# Side-chain changes in a minibinder against an HdeA/HdeB family protein

The helical site on this HdeA/HdeB family protein, from unclassified Hyphomicrobiales, mixes nonpolar side chains with charged ones. A binder has to cover the greasy surface while leaving nearby lysines and aspartates either wet or paired with an opposite charge. The design examined here is a 94-residue minibinder. All structures and binding outcomes below are predicted, and none is measured.

Target sequence: MNKVYVAAALALGLFAAGPASAQVVDMSTIKCEDFLKSSADDIGALLMWISGYYANEDDETTVDFGKMKENGIKIANYCKDNPTIGLLNATEKALGRDN

Starting binder sequence: NRKILKLMRDALDEARKVRDEVRALANAEEKLTEEQILKHRVLHAFAVLNHKVVQAGYAMLPSPEARRLLEKDEEVHGETMELVEKVDERIRNQ

Backbone model:
Amino acid sequence: MNKVYVAAALALGLFAAGPASAQVVDMSTIKCEDFLKSSADDIGALLMWISGYYANEDDETTVDFGKMKENGIKIANYCKDNPTIGLLNATEKALGRDN
Amino acid sequence: NRKILKLMRDALDEARKVRDEVRALANAEEKLTEEQILKHRVLHAFAVLNHKVVQAGYAMLPSPEARRLLEKDEEVHGETMELVEKVDERIRNQ
């Protein structure tokens, strides 16, 4: 049951998702307008990734959901006024970070 | 085990705050500004994200306490998604 169940679930999910099942994304190519047009799921995934990418050298293994949300709101507001710049550039400007 | 329960509690705590912020938008007296609409989109993203974190925590470590957290989360998430739809309809109609 375990192995067959897992294999069946993956196969069904991949078939439902269509032919582009594996993809490499260069995060530096995502523009603010693309971020703003994204689904709720994709916005959440992007903001979670951004939180990890900009973690400082005192690397903490914790997630601050409130801070992520507040940062996401700042990023979204900056992106509204700057739709053609890259999302990562917008993050750095909106949060005052340069890593 | 303690870390997974803490993660679930933290996500649920934020889910409640997200619910309250969406409710404030749903009940706003005036038309939502563009800034409020952008805030709503981020709030919607975090409603989904927080719910997924609690579900994942339960799947990783099912226990009586994790089950209680998941049950609370499903109630909060259900309320939040109803409010999200109310705000979405409001945005469409203004």

In the starting model, binder helix 1 lies against target F65, G66 and K69, while binder helix 2 spans the site from target K80 to F65. Each round applies mutations to the best design so far, called the parent, and is judged against it.

## The middle of helix 2 and its surroundings

Round 1 changes D to S at position 10, V to K at position 42 and A to R at position 45. In the parent, binder D10 touches target F65, V42 rests on target G72 and I73, and A45 sits against target A40 and I43. The result is a large predicted loss. The variant cannot be placed reliably, so its contacts are unknown. Long, charged side chains probably fit poorly where small nonpolar ones meet the target, although no single mutation can be blamed.

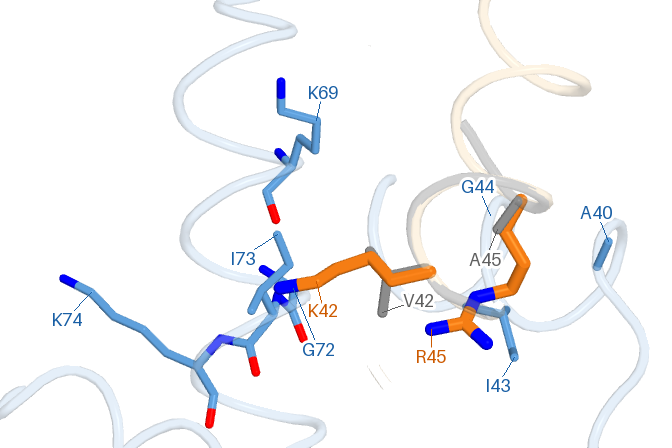
V to K at position 42 and A to R at position 45 are laid onto the parent's pose, with old side chains gray, new ones orange and target residues, including A40, I43, G72 and I73, blue. Only one of the repeated predictions is pictured each time, with dashes for its possible hydrogen bonds; the text goes by what most predictions agree on, which may be fewer bonds.

Round 2 changes E to D at position 34, A to M at position 45 and F to E at position 46. Binder E34 lies against target K80, A45 against target A40 and I43, and F46 against target L47, M68 and K69. The variant is predicted to bind far worse. It adopts a different pose, in which binder D34 has no stable partner, M45 reaches target F35, L36, I43 and A76, and E46 meets target I73. Extra bulk at position 45 or a charge in the largely nonpolar site of position 46 could each displace the helix.

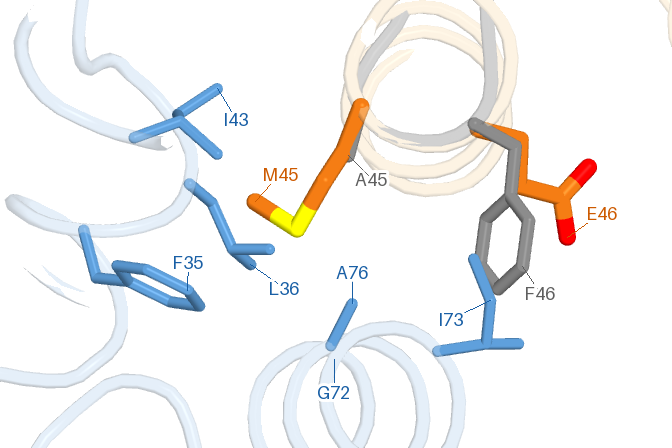
A to M at position 45 and F to E at position 46 appear near target F35, L36, I43 and I73, with the parent laid onto the new pose.

Round 3 changes E to D at position 34, E to V at position 35 and V to A at position 42. Binder E34 contacts target K80, E35 grazes target N77, and V42 covers target G72 and I73. A large predicted loss follows, and no dependable pose emerges. Alanine may leave the surface over target G72 underfilled, but the other two mutations could also contribute.

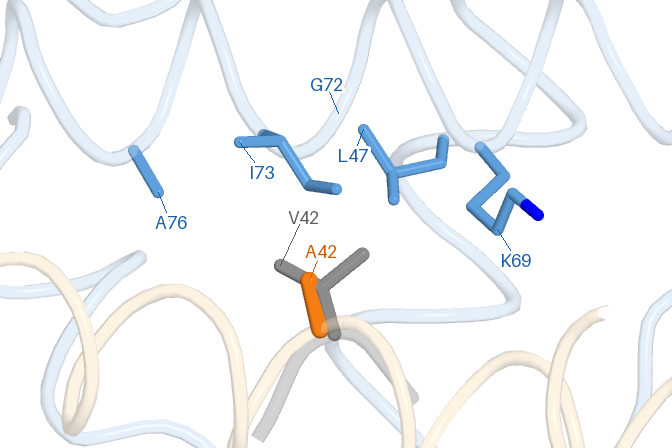
V to A at position 42 is shown with target L47, G72, I73 and A76.

Round 4 changes only V to Y at position 42, again replacing the valine over target G72 and I73. This is predicted to impair binding severely, and the starting design remains the parent. The variant has no trustworthy placement. Because glycine lacks a side chain, a partner helix can approach it closely, and a tyrosine ring is probably too large for the space between them.

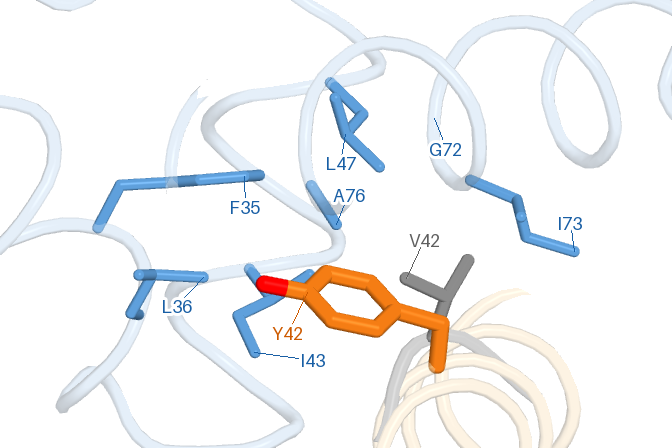
V to Y at position 42 is shown among target F35, L47, G72, I73 and A76.

Round 5 changes F to M at position 46, where the ring contacts target L47, M68 and K69. The variant is predicted to bind better and becomes the parent. Binder M46 keeps target M68 and K69 and exchanges L47 for F65. Elsewhere, binder L38 now meets target A76, L43 meets target K69, and L49 meets target M68. The slimmer, flexible methionine plausibly lets the helix settle while keeping this position nonpolar.

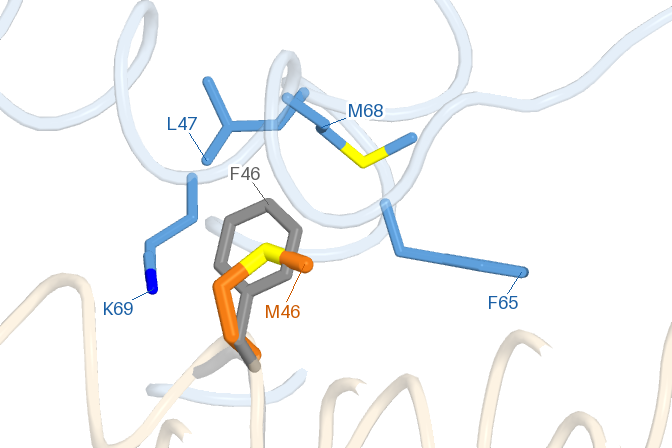
F to M at position 46 is shown with target L47, F65, M68 and K69.

## The flanks around target F65 and K80

Round 6 changes L to A at position 7, D to L at position 10 and E to Q at position 34. Binder L7 and D10 both touch target F65, and E34 touches target K80. The outcome is a predicted loss. Neither A7 nor L10 of the binder holds a lasting contact, although Q34 stays against target K80 and binder E21 adds packing against target K69. Reduced cover of target F65 is a plausible cause, but removing the negative charge beside target K80 may also matter.

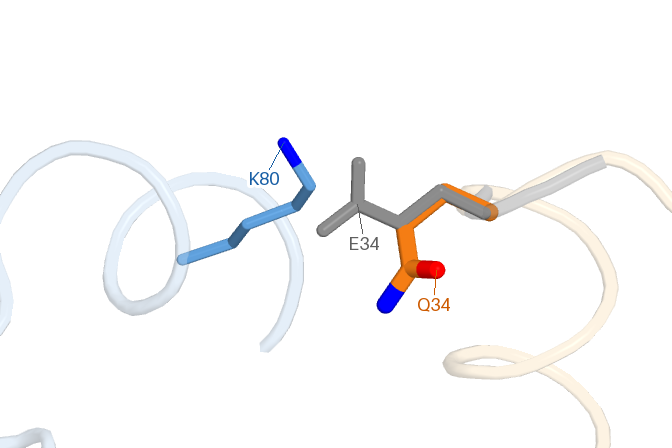
E to Q at position 34 is shown beside target K80.

Round 7 changes N to L at position 50, where the asparagine only brushes target F65. Predicted binding is essentially unchanged, and the parent is retained. Binder L50 rests against target F65, but binder D10 loses that ring and L49 loses target M68. The new nonpolar contact may simply offset those given up.

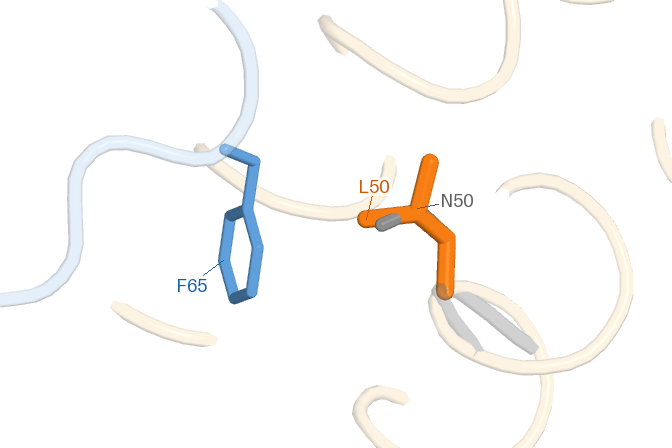
N to L at position 50 is shown beside target F65.

Round 8 changes L to A at position 38, shortening a side chain that touches target A76 and K80. The variant is predicted to bind about as well as the parent and is not kept. Binder A38 retains target A76, and E35 gains target N77. Binder L49 loses target M68, and R41 loses its hydrogen bonds to the backbone of target L36 and S38. This suggests that the leucine's bulk and those hydrogen bonds are dispensable or readily compensated.

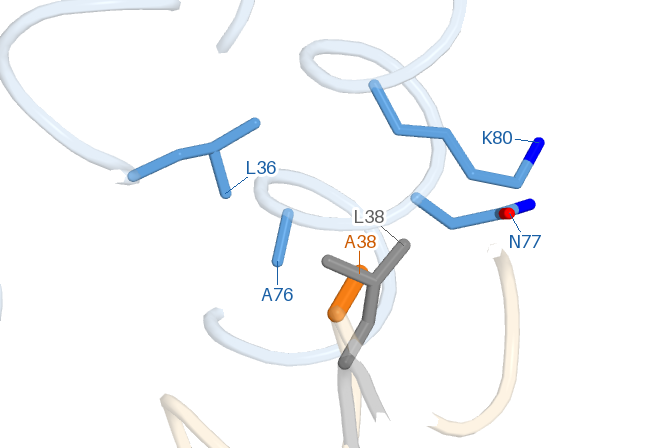
L to A at position 38 is shown with target L36, A76, N77 and K80.

Round 9 changes A to V at position 11, L to K at position 38 and V to L at position 48. Binder A11 touches target F65, L38 touches target A76 and K80, and V48 skims target A40 and D41. Together the mutations are predicted to impair binding. Binder V11 keeps target F65, K38 lies against target L36 and K80, and L48 sits more fully on target A40 and D41. Binder R41 gains target I43, and L49 trades target M68 for F65, while binder L7 and D10 both lose F65. Valine may push helix 1 away from that ring, or the new lysine may repel target K80, and this round cannot separate the possibilities.

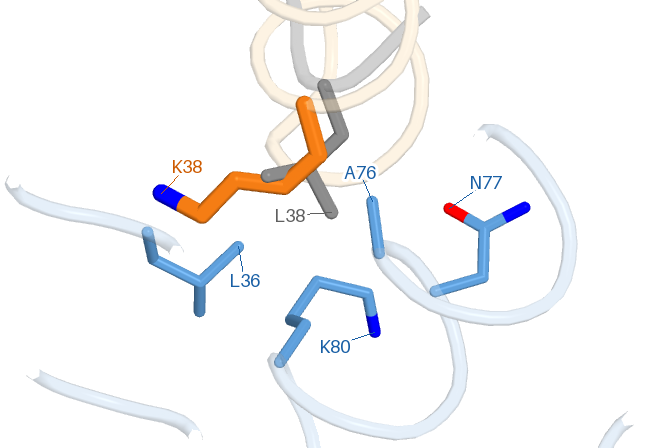
L to K at position 38 is shown with target L36, A76, N77 and K80.

## Along the length of helix 2

Round 10 changes Q to K at position 55, which has no consistent partner on the target. The prediction shows no real change, and the parent stands. Binder K55 likewise stays clear of the target, which probably explains the tolerance. A salt bridge appears between binder E34 and target K80, far from the mutation, without evident benefit.

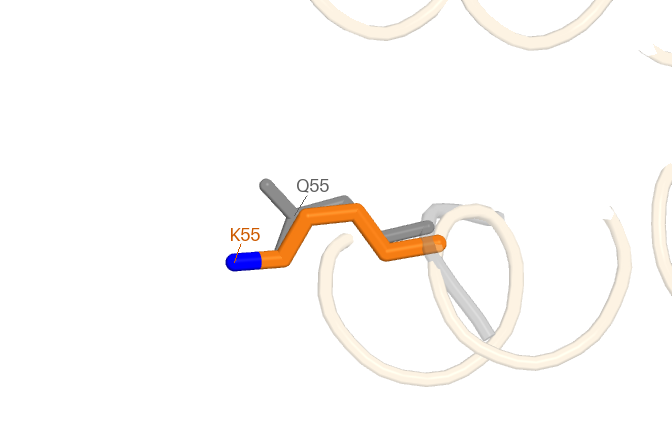
Q to K at position 55 is shown with no target residue near enough to draw.

Round 11 changes L to A at position 38, R to I at position 41 and N to L at position 50. Binder L38 contacts target A76 and K80, R41 hydrogen-bonds to the backbone of target L36 and S38, and N50 grazes target F65. The combination yields a predicted gain and becomes the parent. Binder A38 sits against target A76, I41 lightly touches target L36 and I43, and L50 meets target F65. Binder E35 gains target N77, and E34 comes near the like charge of target D81. Binder D10 loses target F65, and L49 loses target M68.

The mutations at positions 38 and 50 are each neutral alone, so the gain arises either from the isoleucine or from the mutations acting together. Once alanine occupies position 38, the arginine loses its hydrogen bonds, and a smaller nonpolar residue may cost less to accommodate. The isoleucine's faint contacts do not by themselves explain the result.

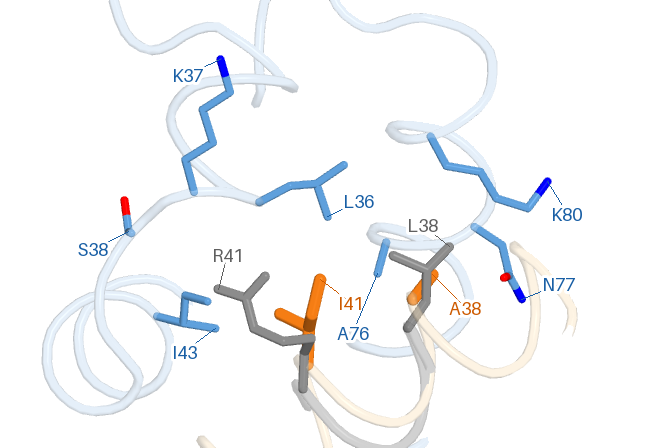
L to A at position 38 and R to I at position 41 are shown with target L36, S38, I43, A76 and K80.

## Around target F65 and K69

Round 12 changes L to V at position 50, where the leucine lies against target F65. Predicted binding holds level, and leucine stays. Binder V50 still reaches that ring, as D10 and L49 of the binder now do, and L49 also meets target G44. These neighbours may make up for the shorter side chain.

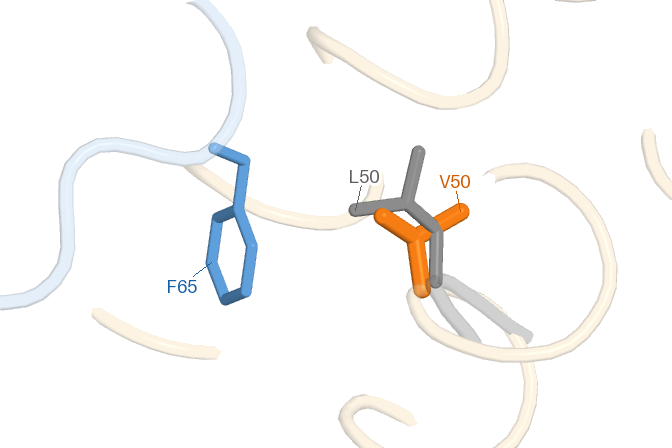
L to V at position 50 is shown beside target F65.

Round 13 changes E to Y at position 14. The glutamate touches target F65 and G66 and forms a salt bridge with target K69. The variant is predicted to bind worse. Binder Y14 keeps target F65 and G66 but cannot form the salt bridge. Binder A11 also loses target F65, while A38 gains target N77. The missing charge pair is the likeliest cause, possibly compounded by the larger ring shifting helix 1.

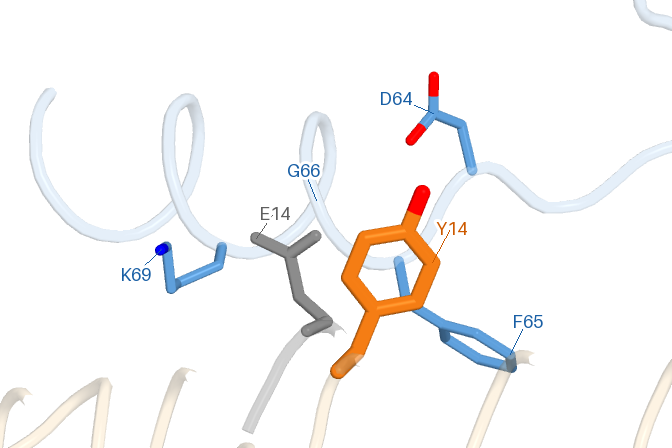
E to Y at position 14 is shown with target D64, F65, G66 and K69.

## The centre and ends of the helix 2 face

Round 14 changes V to I at position 42, H to M at position 44 and M to L at position 46. Binder V42 covers target G72 and I73, H44 touches target A40, and M46 contacts target F65, M68 and K69. There is neither a predicted gain nor a loss, so the parent is kept. Binder I42 adds target F35, L47 and A76 to the valine's partners, whereas M44 only skims target A40 and L46 retains just target K69. Better filling at one position may balance poorer filling at the others.

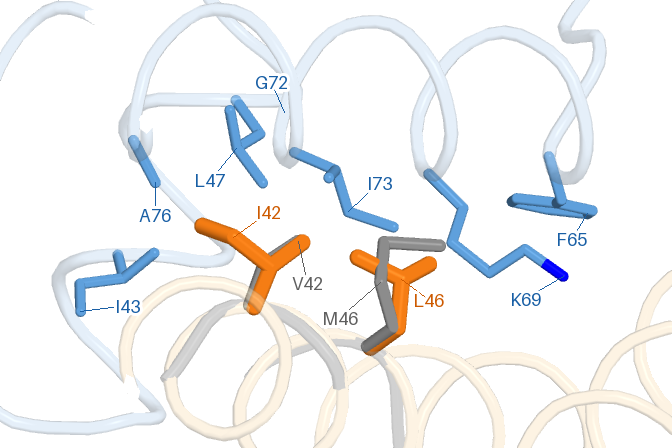
V to I at position 42 and M to L at position 46 are shown with target L47, F65, K69, G72, I73 and A76.

Round 15 changes E to Y at position 34, where the glutamate lies against target K80 and near the negative charge of target D81. The variant is predicted to bind much like the parent and is not carried forward. Binder Y34 still contacts target K80. Removing the charge may relieve repulsion from target D81 while sacrificing attraction to the lysine.

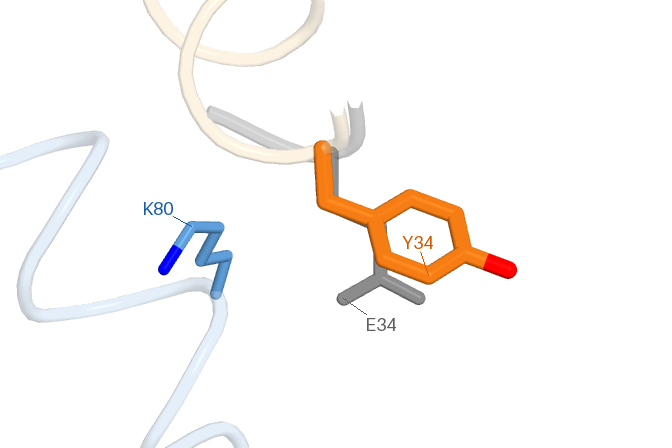
E to Y at position 34 is shown beside target K80.

Round 16 changes V to M at position 53, another neighbour of target F65. Predicted binding stays about the same, and valine is retained. Binder M53 touches the same ring and gains no new partner, so its extra length appears to go unused.

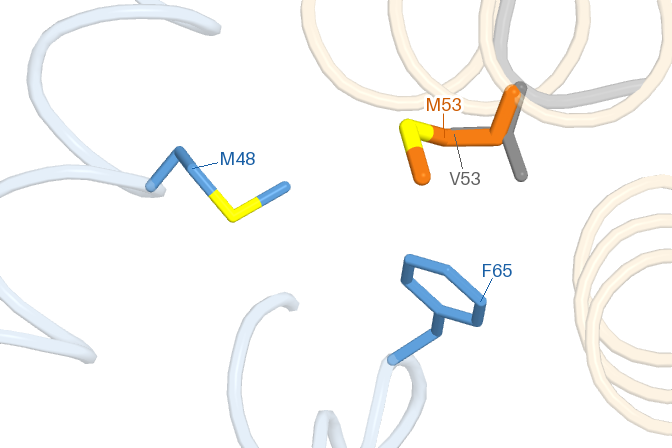
V to M at position 53 is shown with target M48 and F65.

## The interface as a whole

The best design is the product of round 11. It carries F to M at position 46 from round 5, together with L to A at position 38, R to I at position 41 and N to L at position 50. It is predicted to bind far better than the starting design, and its interface is modelled with confidence.

Final binder sequence: NRKILKLMRDALDEARKVRDEVRALANAEEKLTEEQIAKHIVLHAMAVLLHKVVQAGYAMLPSPEARRLLEKDEEVHGETMELVEKVDERIRNQ

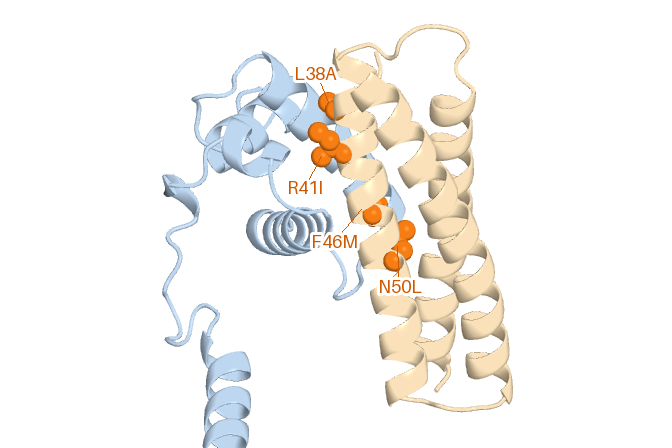
The final complex is shown with the target pale blue, the binder pale orange and the side chains that differ from the start as orange spheres.

The predictions favor a nonpolar centre on binder helix 2, built from side chains of modest size. Position 42, over target G72 and I73, suits valine and appears to accept isoleucine. Position 46 does better with methionine than with phenylalanine. Alanine is the safest choice at position 45, although larger residues are tested there only alongside other mutations.

Around this centre, the favored design surrounds target F65 with binder L7, A11, M46, L50 and V53, and places binder L49 against target M48. It pairs binder E14 and E21 with target K69, and binder K52 with target D41. Of these charged binder residues only E14 is tested, and the prediction favors keeping it. Binder positions 34, 50, 53 and 55 tolerate the single mutations tried, while A38 and I41 are favored as a set with L50.

The clearest things to avoid, by these predictions, are tyrosine at position 42 and tyrosine in place of the glutamate at position 14. Combined mutations also argue, less directly, against charges at positions 42, 45 and 46, alanine at position 42, a lysine facing target K80, and changes that draw helix 1 away from target F65.